# Designing a minibinder for a bacterial xylose isomerase-like TIM barrel domain-containing protein

Target sequence: MNISIASYSFHGMFNQQEIDLFGYLESLKYRYHVNGADIWNIMLASYDEEYLRKIKKHMDQKEIHLANLCVDGAHVWEQEPELREKNYQHALTNLRAAEVLEAQTVRIDMGGHDLDMSDEQFEYTVKRYKEYAHRAEEGGYRVGPENHWGTSRVPENIKKLVEAVDSPAFGILLHLENWDVDKENGDRLCAQYAFHTHFAAWVLPRYEEKINHLIDAGYKGHFSVEHHSGKNEYVEAEWQLANIRRILTHLTNKAN

Starting binder sequence: MSDLDEILGEDYSGDELEEVEEELDEELDSILERFAPKVERYVELTEELPNTGKVDEDESDEIYDESQPVDEEVADLNDKIDRVQEARRRR

A model of the two together, with the target as the first chain:
């Protein structure tokens, strides 16, 4: 079963210096018995190769694979060209980190605050993601945005982007129910583009429905717990995990 | 319109919203503490499949049925907490 827990689920403890990335890996192995990591890049203490190889060694020793590197701080589109360039360099740094850590997927946000994209925004965004997707294809991983902020919360914008980038390495991290337009259908419309998923606590009653829709769409990625409140994180993440495990176990029994 | 919708539509201060958030979190903690033994049992059931190829479907179905109302409360409280946290960031 392809299950992961986003390290962002422990951002409250991380911000209080109660956990670091190694503690997250310990928790995956010994508390949760989950072998898929989903690393929020803010928890990386460094991008130095020595540090990244140390992380990779710890993951290998625990039999943990990197399902996703979730990259903050690299929005493709920004109004200011200098910020676009800064974000581009940060994206390249994280793609190298993902390659050292052997990430299966990399989320890089598309940026944009408005629900509509200007022609300039769209053309720039497509150009940059074509570059990332080419690199990802050569590296054997997938890359793309999440329906996360502003422009990305519109299913039609995701559709236009995926079609324009036109790469088997390109897709999305699907954040379930996180749409500003067509919330009723957004998940179903975009399931075909998903290479990774985030399951928030507010989706709990609909986890089985969402998992069935993903499987029916041919989804082969991870079902990743993402807890958001910064409070009681170990217990609340465990509740979300237990629900995903129960559903996947039930569906596996039916298939056998 | 829910009570939270009214609170978020008013000029509550960041400190007042913090108190609302703490009350919501306490309610959520109480629910999860009541159901902690079931969380542990879910983990045990889901670990059996790799070793045996089989899970006790009657017990799994019973826990699933008992969890549905709890899942709704947990989801609702997490949604409310998220909305309060968003409002606090704007203040």
């Amino acid at each position: 079963m392809n299950i992961s827990i986003a390290s962002y689920s422990f951002h409250g403890m991380f911000n209080q210096q109660e956990i670091d990335l190694f503690g997250y890996l310990e928790s995956l192995k010994y508390r949760y018995h989950v072998n898929g990591a989903d690393i929020w890049n803010i928890m990386l203490a460094s991008y130095d190769e020595e540090y990244l190889r140390k992380i990779k060694k710890h993951m290998d020793q625990k039999e943990i694979h990197l399902a996703n590197l979730c990259v903050d701080g690299a929005h493709v589109w920004e109004q200011e060209p200098e910020l676009r360039e800064k974000n581009y360099q940060h994206a390249l740094t994280n793609l190298r980190a993902a390659e050292v850590l052997e990430a299966q997927t990399v989320r890089i946000d598309m940026g944009g605050h408005d629900l509509d994209m200007s022609d300039e925004q769209f053309e720039y965004t497509v150009k940059r993601y074509k570059e990332y997707a080419h690199r990802a294809e050569e590296g054997g991983y997938r890359v793309g945005p999440e329906n996360h902020w502003g422009t990305s919360r519109v299913p039609e914008n995701i559709k236009k982007l995926v079609e324009a980038v036109d790469s088997p390495a390109f897709g999305i991290l699907l954040h379930l129910e996180n749409w500003d337009v067509d919330k009723e259908n957004g998940d179903r419309l975009c399931a075909q583009y998903a290479f990774h998923t985030h399951f928030a606590a507010w989706v709990l009653p609909r986890y089985e429905e969402k998992i069935n829709h993903l499987i029916d769409a041919g989804y082969k990625g991870h079902f990743s717990v993402e807890h958001h409140s910064g409070k009681n994180e170990y217990v609340e993440a465990e509740w979300q995990l237990a629900n995903i495990r129960r559903i996947l176990t039930h569906l596996t029994n039916k298939a056998n | 319109m829910s009570d939270l919708d009214e609170i978020l539509g008013e000029d509550y201060s960041g400190d007042e919203l913090e108190e609302v958030e703490e009350e919501l979190d306490e309610e959520l903690d109480s629910i999860l503490e009541r159901f902690a033994p079931k969380v542990e049992r879910y983990v045990e059931l889901t670990e059996e499949l790799p070793n045996t190829g089989k899970v006790d479907e009657d017990e799994s179905d019973e826990i699933y049925d008992e969890s549905q109302p709890v899942d709704e409360e947990v989801a609702d409280l997490n949604d409310k907490i998220d909305r309060v946290q968003e409002a606090r960031r704007r203040r």

All structures and binding changes here come from a model's predictions for each variant, not from measurements.

## The target's Ser229 loop and Arg245 region

Step 1 changes binder Gln85 to Ser. The glutamine rests on target Ser229 and hydrogen-bonds to its backbone. Is it true that the variant and its parent, the best design so far, bind about equally?

Prediction: False; the variant binds far worse, and no reliable pose emerges. Serine is probably too short to reach that backbone. The starting design remains the parent.

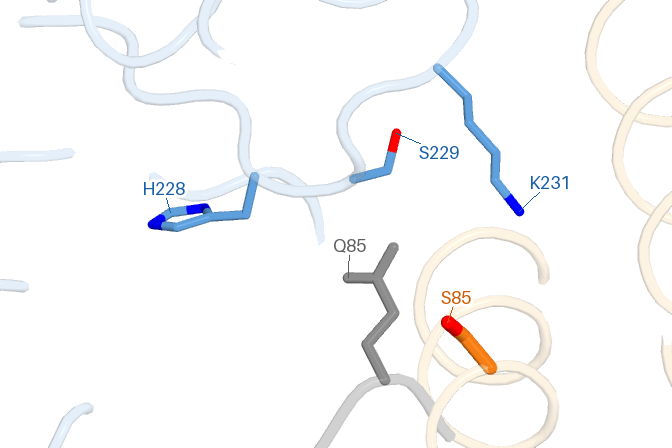
Binder Gln85 to Ser near target His228, Ser229 and Lys231, with the old side chain gray, the new one orange and target residues blue. These views use one predicted model apiece and draw its polar contacts as dashes; the text counts only contacts that most of the models share.

Step 2 changes binder Glu47 to Thr and Pro50 to Glu. Glu47 grazes target His33, while Pro50 has no lasting contact. Could this weaken the interaction?

Prediction: Unlikely; it should strengthen it. Thr47 makes no stable contact, but Glu50 lies against target Arg245 and forms a salt bridge with it. Binder Asp25 also gains a salt bridge to target Lys231. The new charge pairs may explain the gain, though neither replacement is tested alone. Both carry forward.

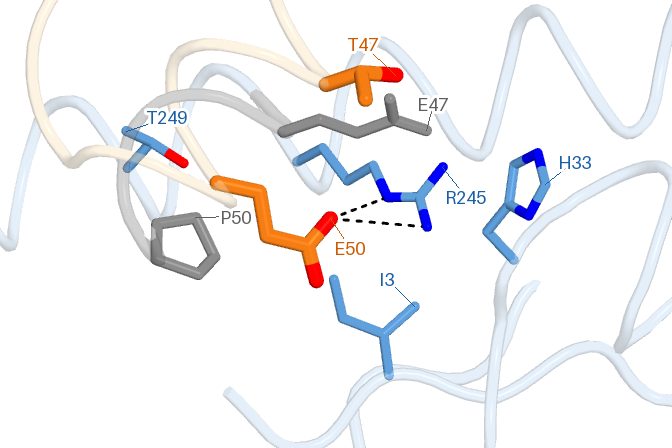
Binder Glu47 to Thr and Pro50 to Glu near target His33, Arg245 and Thr249.

Step 3 changes binder Leu49 to Met and Ala75 to Arg. Leu49 touches target Thr249, and Ala75 sits against target Trp202 and Pro205. Is the pair affinity-enhancing, affinity-reducing or neutral?

Prediction: Strongly affinity-reducing, with no trustworthy pose. A long, charged arginine may not fit where alanine sat, but the methionine could also be responsible. The parent stays.

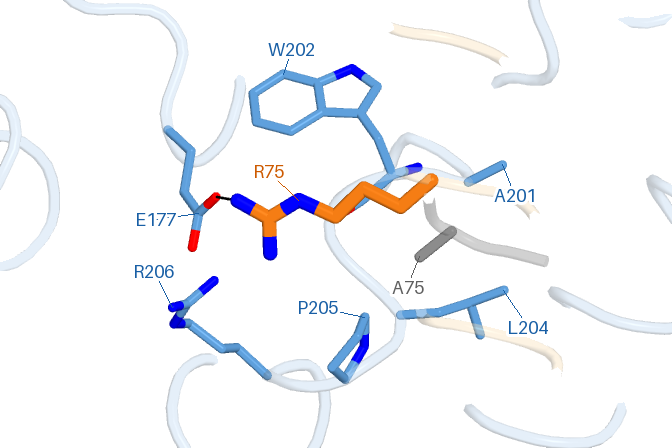
Binder Ala75 to Arg near target Trp202, Leu204 and Pro205.

Step 4 changes binder Val43 to Ile and Glu72 to Met. These touch target Glu238 and Pro205, respectively. How should the variant rank against the parent?

Prediction: Level with it. Each new side chain keeps the same partner, suggesting that extra nonpolar surface adds little here. Neither is kept.

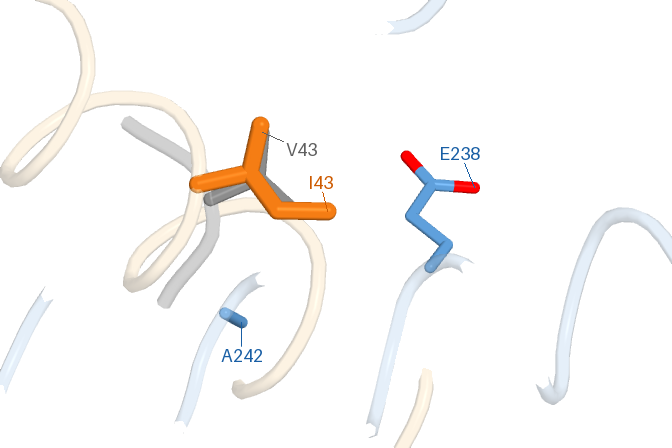
Binder Val43 to Ile near target Glu238 and Ala242.

## Around target Arg246, Trp239 and Lys231

Step 5 changes binder Thr46 to Val and Tyr64 to Trp. Both touch target Arg246, and Thr46 also meets target Ala242. What does this do to binding?

Prediction: It enhances binding. Val46 lies against target Arg245 and Arg246, while Trp64 covers target Arg246 and reaches Ile247. Arginine has a nonpolar stem that plausibly suits both valine and the broader ring. Their separate contributions are unknown, and both join the parent.

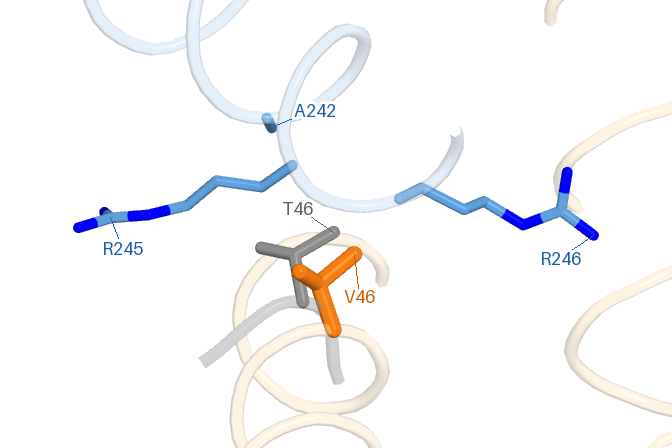
Binder Thr46 to Val near target Ala242, Arg245 and Arg246.

Step 6 changes binder Leu28 to Val and Asp71 to Glu. Leu28 brushes target Glu236, and Asp71 rests on target Trp239. Is it true that variant and parent bind about equally?

Prediction: True, although the pose moves. Val28 skims target Asn232, and Glu71 lies near the like charge of target Glu236. Binder Tyr42 and Thr47 gain hydrogen bonds, while packing is lost at target Arg246 and Pro205. Gains and losses may cancel. The parent stays.

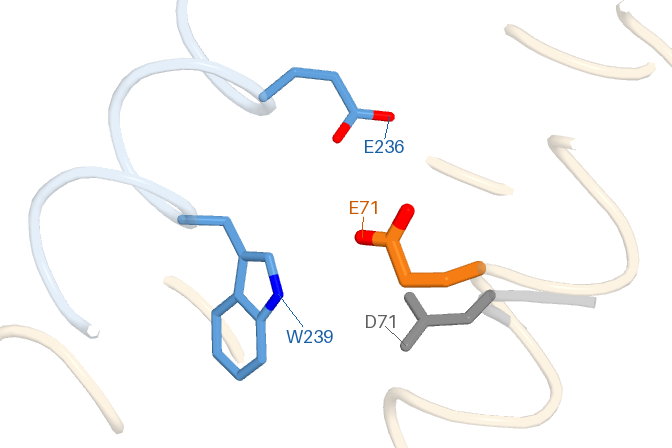
Binder Asp71 to Glu near target Glu236 and Trp239, with the old binder laid onto the new pose.

Step 7 changes binder Asp61 to Glu and Glu72 to Arg. Asp61 forms a salt bridge with target Arg246, and Glu72 touches target Pro205. Could this weaken the interaction?

Prediction: Unlikely; it should stay similar. Glu61 only grazes the arginine, and Arg72 still meets the proline. Position 72 seems indifferent to charge, as fits an uncharged partner. Neither is kept.

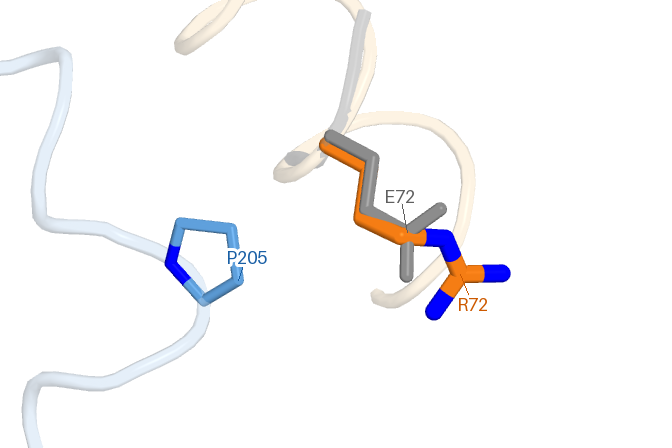
Binder Glu72 to Arg beside target Pro205.

Step 8 changes only binder Asp71 to Asn. The aspartate lies against target Trp239. Does this raise affinity, lower it or leave it alone?

Prediction: It raises affinity. Asn71 nestles against target Leu204 and Trp239 and hydrogen-bonds to target Trp239 and Asn243. An amide can donate as well as accept hydrogen bonds, and is probably easier to bury here than a charge. Asn71 carries forward.

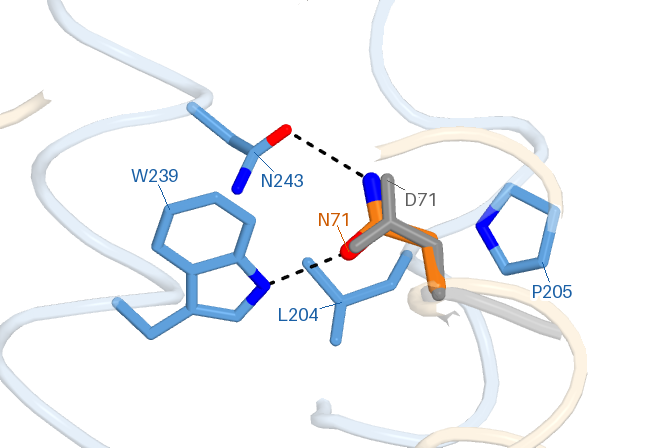
Binder Asp71 to Asn among target Leu204, Pro205, Trp239 and Asn243.

Step 9 changes binder Asp25 to Leu and Val39 to Met. Asp25 touches target Lys231 and forms a salt bridge with it, while Val39 meets target Trp239. Where should the variant rank?

Prediction: Above the parent. Leu25 and Met39 keep those partners, and binder Asp79 now touches target Trp202, but the salt bridges from binder positions 21 and 25 to the lysine disappear. Better nonpolar packing may outweigh them, though the credit cannot be divided. Both replacements carry forward.

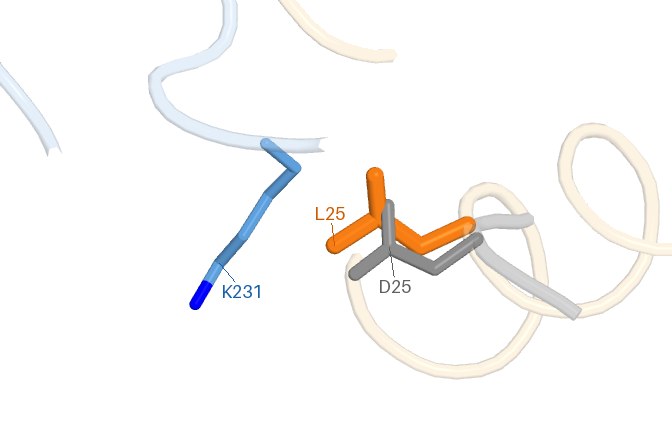
Binder Asp25 to Leu beside target Lys231.

## The target's tryptophans and their surroundings

Step 10 changes binder Glu57 to Lys and Glu86 to Ala. Glu57 has no stable contact, and Glu86 just brushes target Trp149. What happens to binding?

Prediction: It is essentially unchanged. Neither new residue engages the target, so both positions appear peripheral. The parent stays.

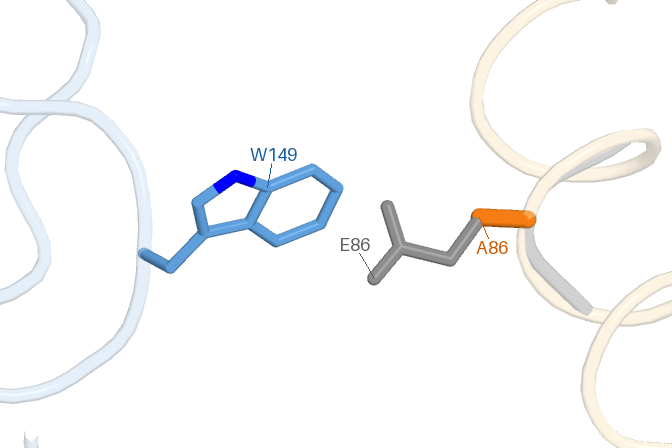
Binder Glu86 to Ala near target Trp149.

Step 11 changes binder Trp64 to Tyr and Asn71 to Asp. Trp64 covers target Asn243, Arg246 and Ile247; Asn71 contacts target Leu204, Trp239 and Asn243. Is it true that binding stays about equal?

Prediction: False; the variant binds worse. Tyr64 retains only target Arg246 and Asp71 only target Trp239, while binder Tyr42 loses its hydrogen bond to that arginine. The thinner network probably explains the drop. Both reversions are discarded.

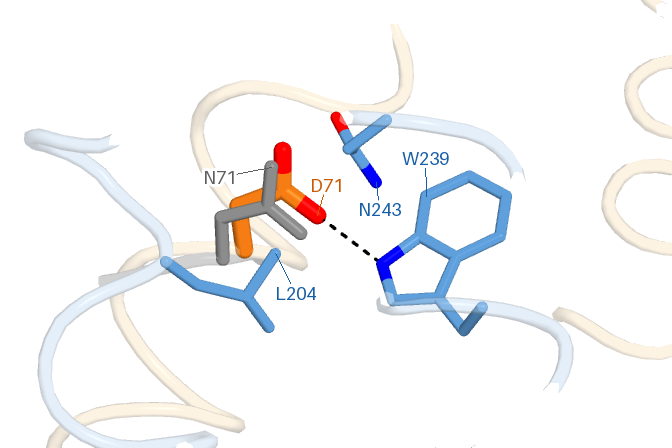
Binder Asn71 to Asp near target Leu204, Trp239 and Asn243.

Step 12 changes binder Glu62 to Ala and Ala75 to Gly. Glu62 has no lasting contact, and Ala75 rests on target Trp202 and Pro205. Could this weaken the interaction?

Prediction: Unlikely; it should remain similar. Ala62 stays clear of the target, and Gly75 only grazes target Ala201 and Trp202. Alongside step 3, this hints that smallness matters more at 75 than alanine's packing. Neither is kept.

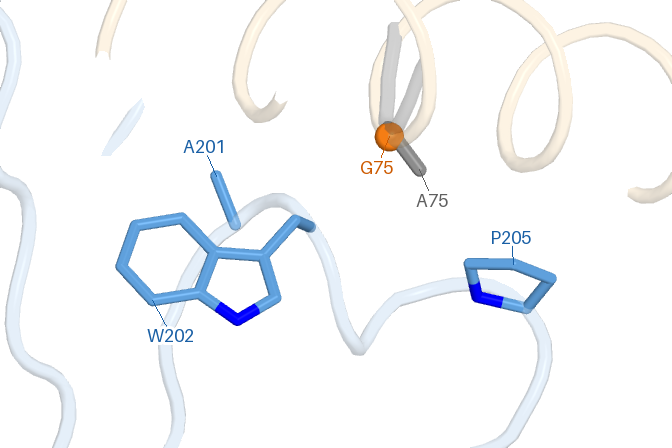
Binder Ala75 to Gly near target Ala201, Trp202 and Pro205.

Step 13 changes binder Asp29 to Leu and Phe35 to Leu. Asp29 hydrogen-bonds to target Asn232, and Phe35 lies against target Trp239. Is the pair affinity-enhancing, affinity-reducing or neutral?

Prediction: Affinity-reducing. Leu29 cannot make that hydrogen bond, and Leu35 still meets the tryptophan but without an aromatic ring. Binder Met39 gains contact with target Val235, while binder Tyr42 loses its bond to target Arg246. Either replacement could be responsible. The parent stays.

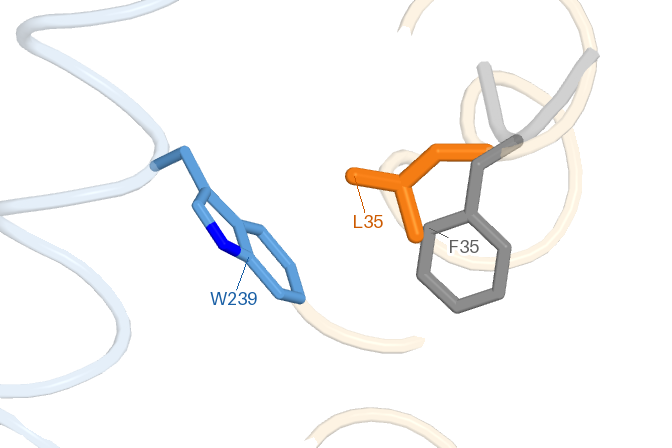
Binder Phe35 to Leu beside target Trp239.

## The target helix from Trp239 to Thr249, and nearby Trp202

Step 14 changes binder Val46 to Gly and Asp82 to Trp. Val46 sits against target Arg245 and Arg246, and Asp82 against target Trp202. How should the variant rank?

Prediction: Far below the parent, in a shifted pose. Gly46 loses its contacts, although Trp82 reaches target Trp149, Trp202 and His228. Glycine may leave a gap and loosen the helix, or the bulky tryptophan may displace the binder. Neither is kept.

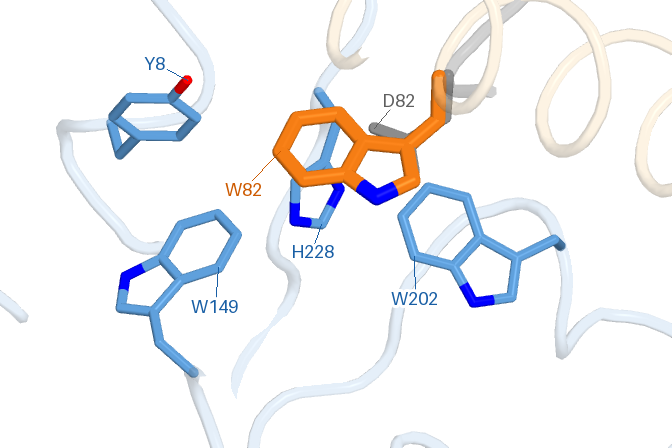
Binder Asp82 to Trp near target Trp149, Trp202 and His228.

Step 15 changes binder Leu49 to Ala and Glu50 to Asp. Leu49 touches target Thr249; Glu50 lies against target Met1 and Arg245, forming a salt bridge with the latter. What does this do to binding?

Prediction: It impairs binding. Ala49 loses contact, and Asp50 keeps the salt bridge without the packing. Binder Ser60 also loses a hydrogen bond to target Arg246. Reach seems to matter here, beyond charge alone. The parent stays.

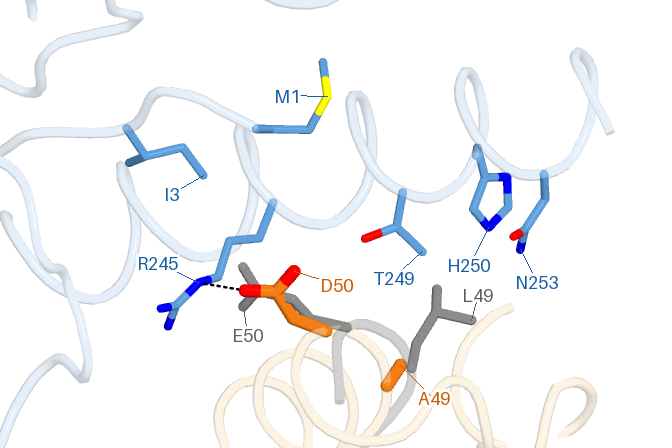
Binder Leu49 to Ala and Glu50 to Asp near target Met1, Arg245 and Thr249.

Step 16 changes only binder Val46 to Leu. The valine touches target Arg245 and Arg246. Is it true that variant and parent bind about equally?

Prediction: True. Leu46 meets target Ala242 and Arg246 instead, and binder Glu50 leaves target Met1. The site apparently accepts either nonpolar side chain. Val46 stays.

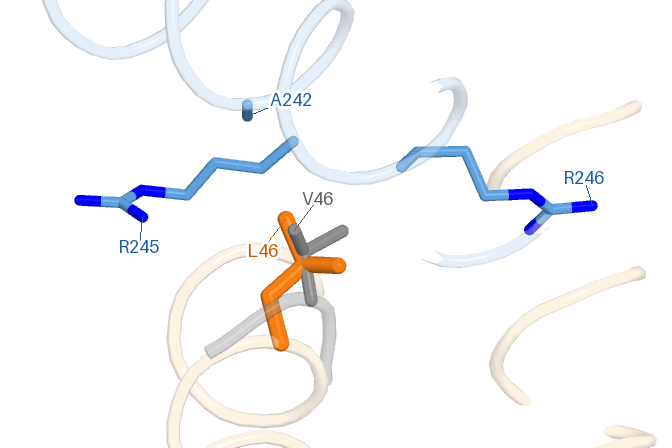
Binder Val46 to Leu near target Ala242, Arg245 and Arg246.

Step 17 changes binder Asp61 to Glu and Asn71 to Asp. Asp61 pairs with target Arg246, and Asn71 contacts target Leu204, Trp239 and Asn243. Could this weaken the interaction?

Prediction: Yes, it likely does. Glu61 keeps the salt bridge, but Asp71 holds only target Trp239, and binder Trp64 slips off target Asn243 and Ile247. Steps 7 and 8 point to Asp71 as the likelier cause. Neither is kept.

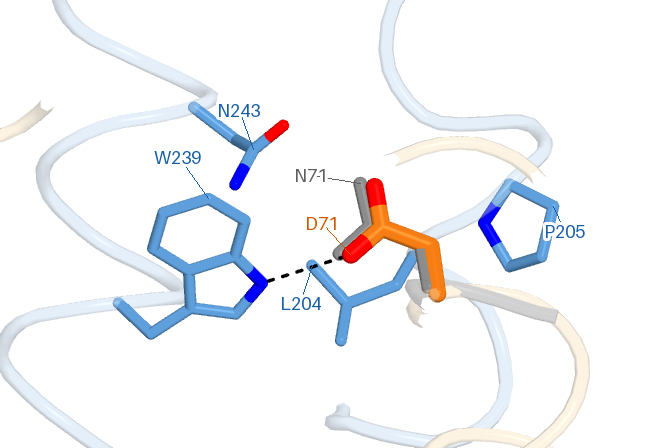
Binder Asn71 to Asp among target Leu204, Pro205, Trp239 and Asn243.

## The whole interface

The best design comes from step 9 and is predicted to bind far better than the start, with a confidently modelled interface. It carries Leu25, Met39, Val46, Thr47, Glu50, Trp64 and Asn71.

Final binder sequence: MSDLDEILGEDYSGDELEEVEEELLEELDSILERFAPKMERYVELVTELENTGKVDEDESDEIWDESQPVNEEVADLNDKIDRVQEARRRR

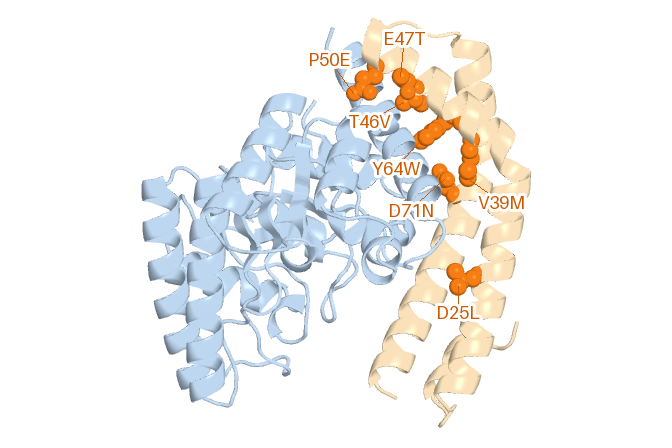
The final complex, with the target pale blue, the binder pale orange and side chains that differ from the start as orange spheres.

What does this target want from a binder?

The predictions favor surrounding target Trp239 with nonpolar binder residues Phe35, Met39 and Tyr42, plus a neutral amide at 71 that also bonds to target Asn243. Around target Arg245 and Arg246, they favor Val or Leu at binder position 46, a broad ring at 64 and a long acid at 50. At the edges, they support binder Gln85 reaching the backbone of target Ser229, Asp29 bonding to target Asn232, Leu25 against target Lys231 and Leu49 against target Thr249. Binder position 75 seems best kept small, while 57, 62, 72 and 86 appear tolerant.

The clearest things to avoid, according to single replacements, are serine at binder position 85 and aspartate at 71. Paired replacements also caution against Met49 with Arg75, Gly46 with Trp82, leucine at both 29 and 35, and shortening 49 and 50 together.